# A minibinder against a Haloarcula cupin

The target is a cupin from Haloarcula, or possibly one domain of it.

Target sequence: MSEPLIHRAEDIEYEPVDAADGLEKGVLVGEEQGGGNLAIRRFTLAPGGSVPKHTNEIEHEQYVLSGSYTVGIEGEEYEVEAGDSLHIPAGAVHWYRNEGNEPGAFLCAVPAGDDEIKLQK

Starting binder sequence: SKMTPEEIRAMRQAFLEMFREMRAGFDRMFERNGITDPERRRKILREFFKNKRAFMRAFREMVRERNAAS

Every structure and binding outcome described here comes from prediction, and nothing was measured.

## The acidic patches

Trial 1 introduced p.Arg32Tyr/p.Glu47Met into the starting binder and came out far behind in the prediction. Arg32, on binder helix 1, had formed salt bridges with target Glu81 and Asp84, which a neutral tyrosine cannot do. That loss may have outweighed any relief from removing helix 2's Glu47 from beside target Glu59, but the variant had no reliable pose to inspect.

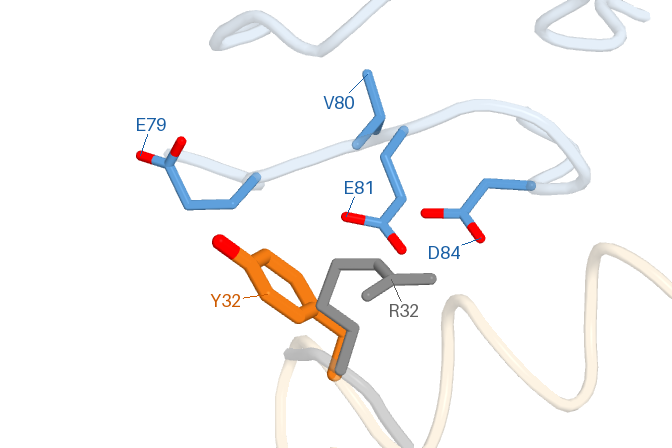
p.Arg32Tyr overlaid on the earlier pose, with the old side chain gray, the new one orange, and target Glu79, Val80, Glu81 and Asp84 blue. Only one of the repeated predictions is pictured each time, with dashes for its possible hydrogen bonds; the text counts only contacts that most of the models share.

In trial 2, p.Glu47Gly/p.Asn51Met was predicted to bind better than the start. Glycine removed the like charge near target Glu59 and only grazed the surface. One turn along helix 2, Met51 gave up the asparagine's hydrogen bond to target Glu61, but still lay against Glu59 and Glu61 and reached on to Ala109, Val110 and Pro111. Less repulsion and more nonpolar packing could both have helped. This became the working design.

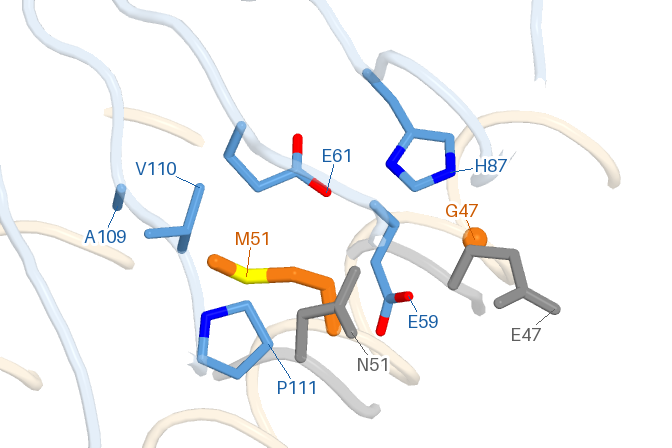
p.Asn51Met and p.Glu47Gly with target Glu59, Glu61, His87, Ala109, Val110 and Pro111.

Trial 3 added p.Ala24Lys/p.Phe26His, both in helix 1, and came out ahead in the prediction. His26 kept the phenylalanine's packing against target Ser85, Leu86 and His87 and added a hydrogen bond to target Glu61, perhaps compensating for the one Asn51 had supplied. Position 24 made no lasting contact as either residue, so histidine offers the more visible explanation, though it was not tested alone. Binder Met51 also gained target His87 and lost Pro111. Both substitutions were carried into the working design.

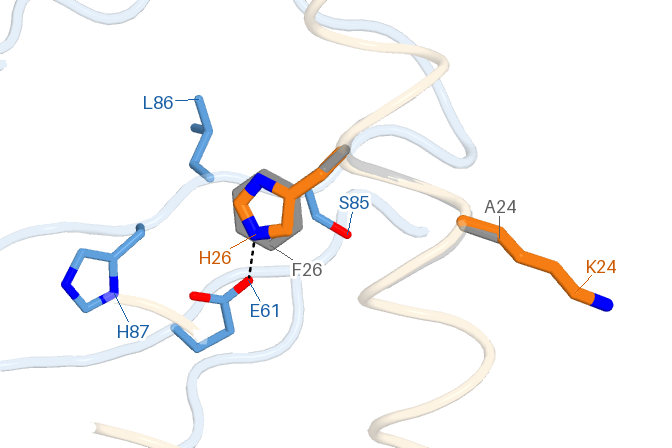
p.Phe26His and p.Ala24Lys with target Glu61, Ser85, Leu86 and His87.

## The binding faces of the two helices

With p.Phe48Asn/p.Phe55Tyr, trial 4 was predicted to bind far worse than the working design. On helix 2, Phe48 had rested against target Glu61, and Phe55 against the nonpolar patch of target Leu38, Ile40, Ala109, Val110 and Pro111. No convincing complex emerged. Asparagine offers less packing surface, and a tyrosine hydroxyl is costly to bury without a partner, so either could have been responsible.

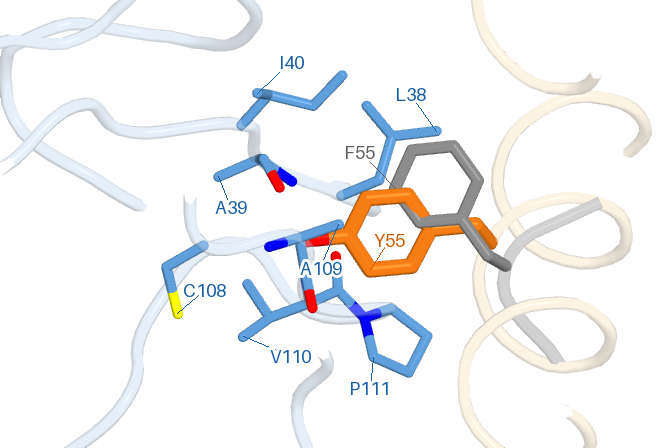
p.Phe55Tyr overlaid on the earlier pose, with target Leu38, Ile40, Ala109, Val110 and Pro111.

Trial 5, p.Met29Phe/p.Met62Tyr, was predicted to destabilize the complex severely. Met29 in helix 1 had fitted against target Tyr78 and Asp84, and Met62 in helix 2 against target Leu5 and Asn37. Rigid rings may not settle where these flexible chains did, although the pose was too uncertain to reveal any clash.

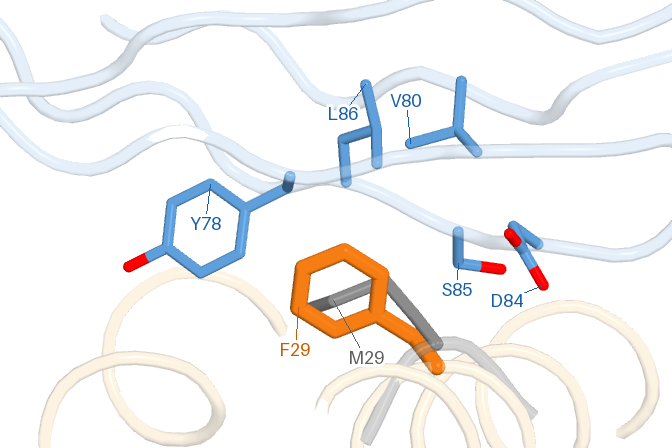
p.Met29Phe with target Tyr78, Val80, Asp84, Ser85 and Leu86.

The helix 2 pair p.Gly47Arg/p.Glu65Arg fell far behind in the prediction for trial 6. Binder Gly47 had just brushed target His87, and binder Glu65 had hydrogen-bonded to target Asn37. Arginine might seem attractive near target Glu59, yet the variant could not be placed reliably. Bulk at 47 or loss of the bond at 65 may have cost more than the added charge offered.

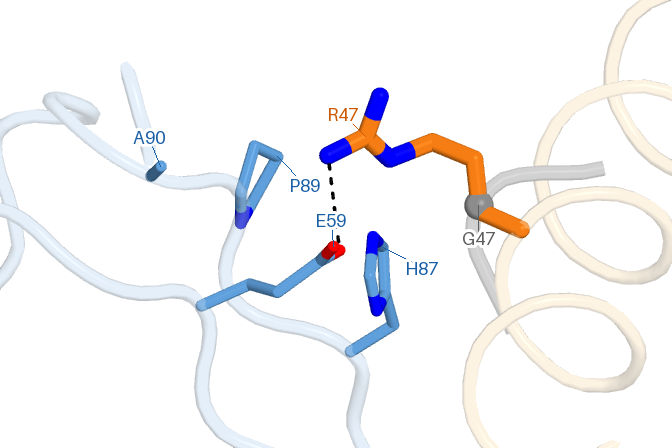
p.Gly47Arg with target Glu59, His87, Pro89 and Ala90.

In trial 7, p.Met22Arg/p.Arg28Phe was predicted to be very harmful. Met22, in helix 1, had packed against target Glu61 and Tyr63 while making a backbone hydrogen bond with Ser85, and binder Arg28 had lain over target Gly83. The model found no dependable arrangement. A charged group may be hard to accommodate in the methionine's place, and phenylalanine removed a positive charge near an acidic stretch of the target.

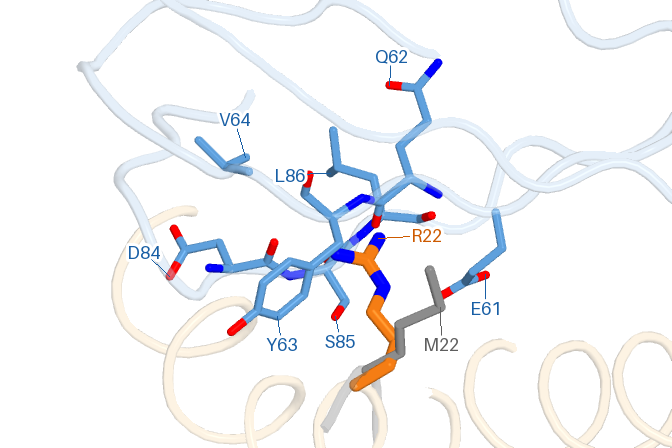
p.Met22Arg overlaid on the earlier pose, with target Glu61, Tyr63, Asp84, Ser85 and Leu86.

## The target's Tyr78 strand and neighboring surfaces

Trial 8 made the end of helix 1 nonpolar with p.Arg32Leu/p.Asn33Ile, and was predicted to bind much worse. Leucine could not preserve Arg32's salt bridges to target Glu81 and Asp84. Asn33 had packed against target Tyr78 and hydrogen-bonded to the backbone of Glu79, something an isoleucine side chain cannot do. The binder's position became uncertain, consistent with this edge needing polar partners.

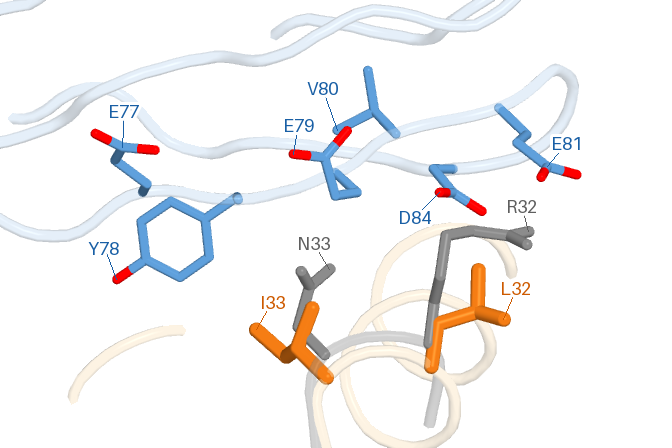
p.Arg32Leu and p.Asn33Ile overlaid on the earlier pose, with target Tyr78, Glu79, Val80, Glu81 and Asp84.

For trial 9, p.Arg32Lys/p.Met62His came out behind in the prediction. Lys32 kept the salt bridge to target Glu81 but not the one to Asp84, suggesting that arginine's broad guanidinium spans the two acids better than a single amino group. His62 hydrogen-bonded to the backbone of target Gln33 and Gly34, but left Leu5, and binder Met11 lost its contact with target Ile6. Either end of the interface could account for the decline.

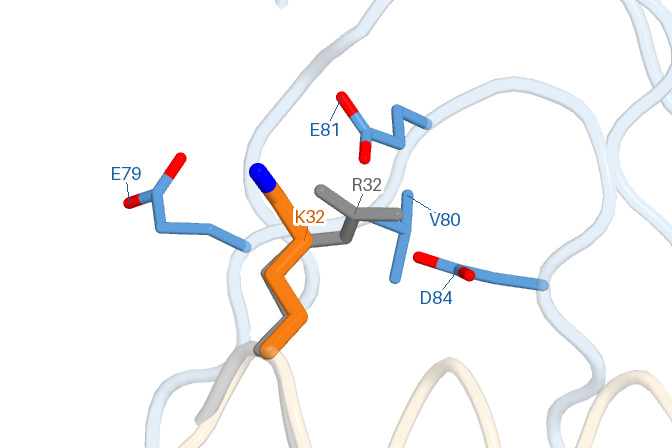
p.Arg32Lys with target Glu79, Val80, Glu81 and Asp84.

Trial 10, p.His26Arg/p.Glu61Asp, was predicted to destabilize the complex greatly and yielded no trustworthy pose. The binder's own Glu61, in helix 2, had made only glancing contact with target Asn37. His26 had been far more involved, bonding to the target's Glu61 and packing along Ser85 to His87. Arginine can also donate hydrogen bonds, but may be too long for a site that accommodated compact rings.

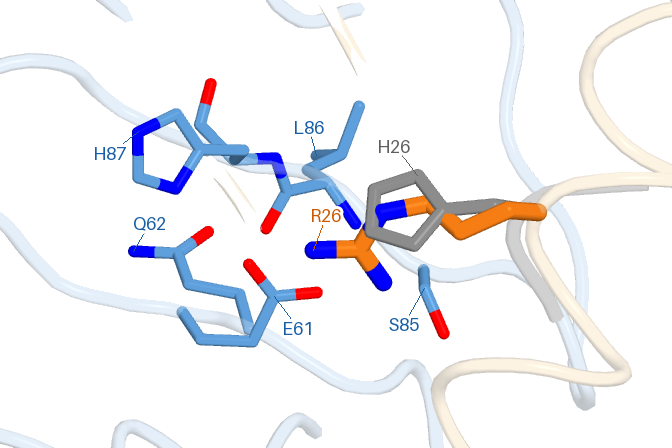
p.His26Arg overlaid on the earlier pose, with target Glu61, Ser85, Leu86 and His87.

The prediction put p.Asn33Tyr/p.Arg66Leu far behind in trial 11. Tyr33 retained the packing against target Tyr78 and a hydrogen bond to the Glu79 backbone, while Leu66, like the arginine before it, scarcely reached the target's N-terminal segment. Nearby, binder Arg32 lost contact with target Val80 and binder Ile35 with Tyr78. The larger ring may have displaced its neighbors, but these modest changes do not explain so large a drop.

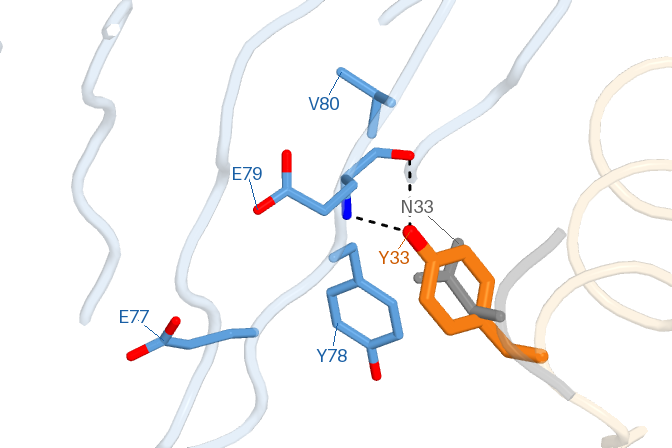
p.Asn33Tyr with target Glu77, Tyr78, Glu79 and Val80.

Trial 12 brought in p.Asn33Met/p.Met62Leu, which was predicted to be strongly harmful. Methionine replaced the small amide that had met the backbone of target Glu79, and leucine put a branched chain where Met62 had touched target Leu5 and Asn37. The second change is chemically milder, which casts suspicion on position 33, but no reliable structure was available to check this.

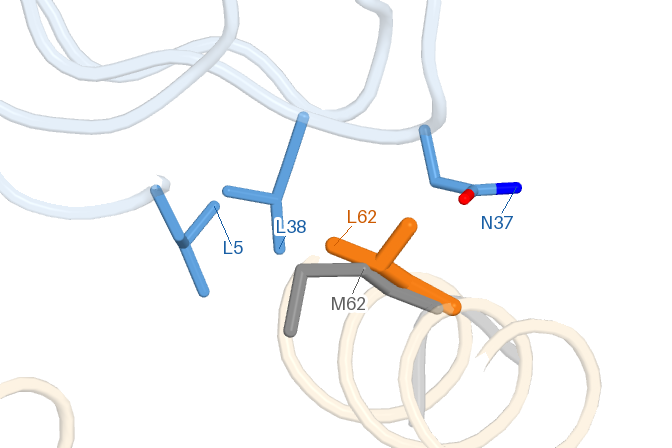
p.Met62Leu overlaid on the earlier pose, with target Leu5, Asn37 and Leu38.

Binding was predicted to be far worse with p.Arg28Ser/p.Arg40Gly in trial 13. Binder Arg28 had covered target Gly83, and Arg40, early in helix 2, had hydrogen-bonded to target Tyr78. The short replacements were unlikely to reach either partner, and the complex was left poorly defined. Losing positive charge opposite an acidic surface may have contributed, as may glycine's tendency to loosen a helix.

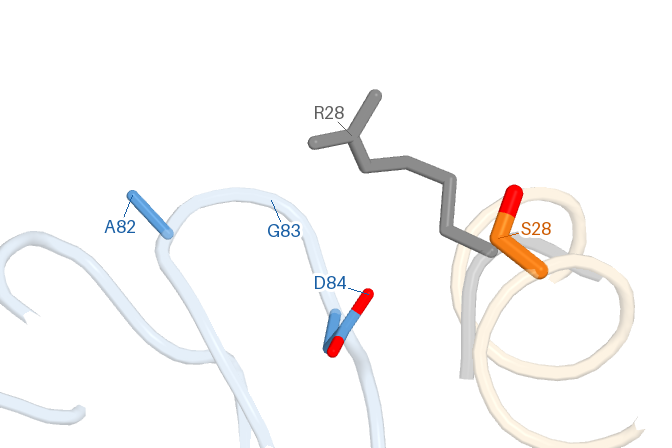
p.Arg28Ser with target Ala82, Gly83 and Asp84.

## The center and rim of the interface

In trial 14, p.Met22Ser/p.Met51Asn came out well behind in the prediction, by a large margin. Binder Met22 had covered target Glu61 and Tyr63, and Met51 had stretched from target Glu59 to Val110. Small polar side chains would leave much of that surface uncovered, and no credible pose remained. The starting design had docked with Asn51, which hints that losing Met22 mattered, although other positions differed too.

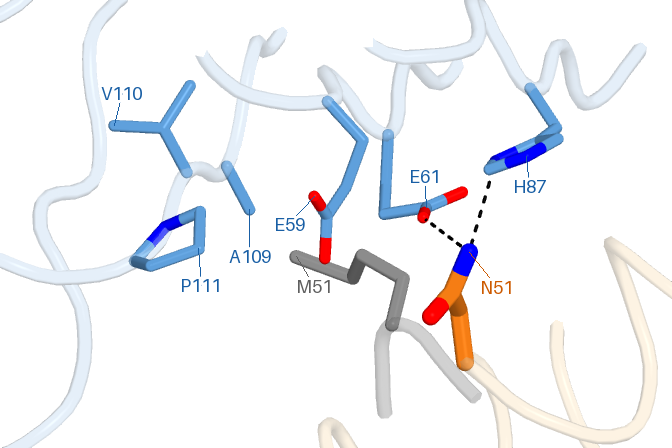
p.Met51Asn with target Glu59, Glu61, His87, Ala109, Val110 and Pro111.

Trial 15, p.Phe59Met/p.Met62Val, was predicted to be harmless, though no improvement. Binder Met59 packed against target Leu38 as the phenylalanine had, and Val62 kept target Leu5 and Asn37 while also touching Leu38. This end of helix 2 apparently accepts some exchange of nonpolar side chains. The working design stayed as it was.

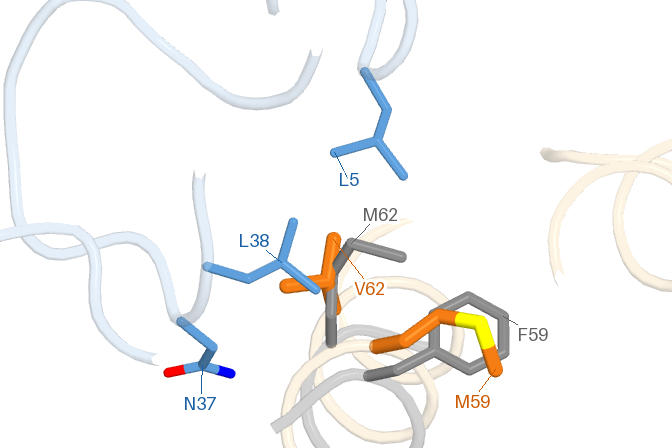
p.Met62Val and p.Phe59Met with target Leu5, Asn37 and Leu38.

The pair p.Arg32Tyr/p.Asn33Lys was predicted to bind far worse in trial 16, and could not be positioned with any certainty. Tyrosine again removed the salt bridges to target Glu81 and Asp84. Lysine supplied a positive charge next door, in place of the amide that had bonded to the target's Glu79 backbone, but did not rescue the design. The placement of the charge therefore seems to matter.

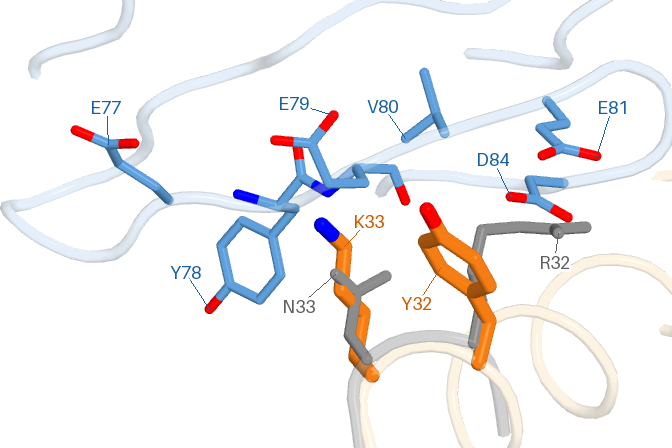
p.Arg32Tyr and p.Asn33Lys overlaid on the earlier pose, with target Tyr78, Glu79, Glu81 and Asp84.

Trial 17, p.Ala58Glu/p.Glu61Ile, came out about level in the prediction. Binder Glu58 kept the alanine's contacts with target Leu38 and Pro111, trading Asn37 for Ala112. Binder Ile61 made no persistent contact, where the glutamate had only skimmed target Asn37. Both positions probably lie near enough to solvent to tolerate such changes. Neither substitution was kept.

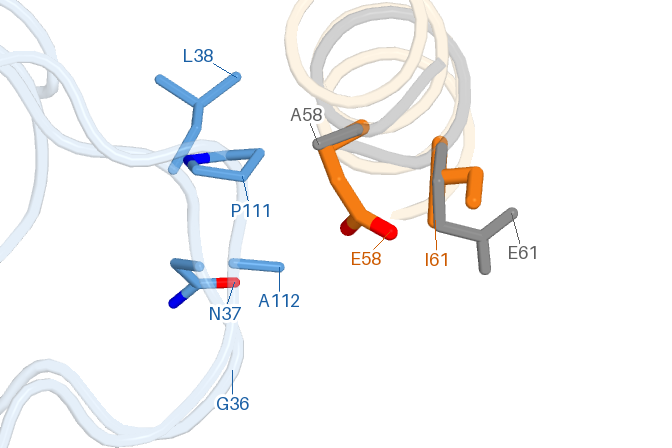
p.Ala58Glu and p.Glu61Ile with target Asn37, Leu38, Pro111 and Ala112.

In trial 18, p.His26Glu/p.Phe48His was predicted to be severely destabilizing. Both original side chains had met target Glu61, His26 through a hydrogen bond and Phe48 through packing. Glutamate at 26 would set one acid against another, and histidine at 48 offered a smaller, more polar ring. Repulsion is a plausible cause, but the pose was unreliable and the substitutions were not separated.

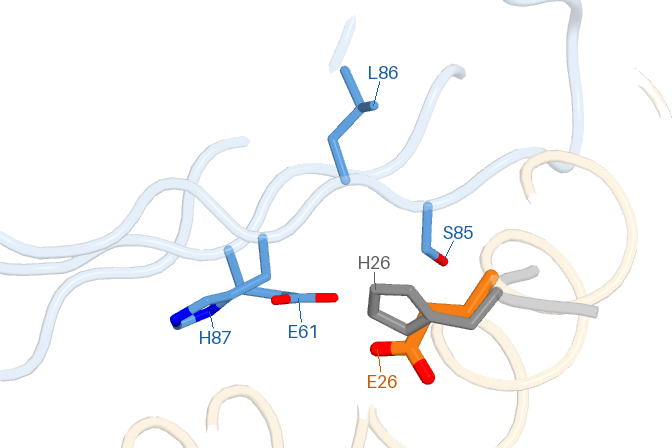
p.His26Glu overlaid on the earlier pose, with target Glu61, Ser85, Leu86 and His87.

## What the target wants from a binder

The best design was the one from trial 3, carrying p.Ala24Lys/p.Phe26His/p.Glu47Gly/p.Asn51Met. It was predicted to bind far better than the start, with a confidently modelled interface.

Final binder sequence: SKMTPEEIRAMRQAFLEMFREMRKGHDRMFERNGITDPERRRKILRGFFKMKRAFMRAFREMVRERNAAS

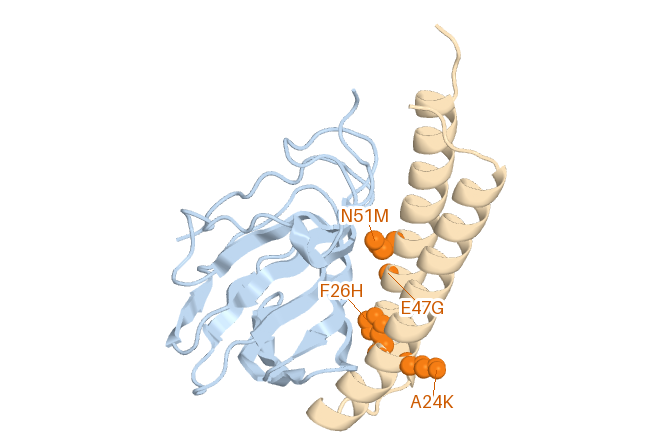
The whole final complex, with the target pale blue, the binder pale orange, and side chains that differ from the start as orange spheres.

Because substitutions came in pairs, the preferences at individual positions remain inferences. At the center, the predictions favor substantial nonpolar side chains at binder positions 22, 48 and 51 around target Glu61, and phenylalanine at 55 on the patch formed by target Leu38, Ile40 and Ala109 to Pro111. They favor a compact hydrogen-bonding ring at 26 and a small, uncharged residue at 47. Binder Met11, Phe15 and Met18 extend the packing to target Leu5, Ile6 and Ile40, and Gly25 makes a backbone hydrogen bond with target Ser85, but these positions were never varied.

Along the target's Tyr78 to Asp84 stretch, the predictions favor arginine at binder position 32 to bridge Glu81 and Asp84, asparagine at 33, flexible methionine at 29, and the arginines at 28 and 40. Binder positions 58, 59 and 61 appear more forgiving, and 62 accepted valine alongside Met59.

The changes to avoid, by these predictions, are acids facing target Glu59 or Glu61, polar replacements in the packed center, and bulkier or nonpolar residues in place of the polar contacts at the end of helix 1. Positive charge alone does not appear sufficient on this acidic target, since variants with new arginines at 22, 26, 47 or 65 all fell far behind.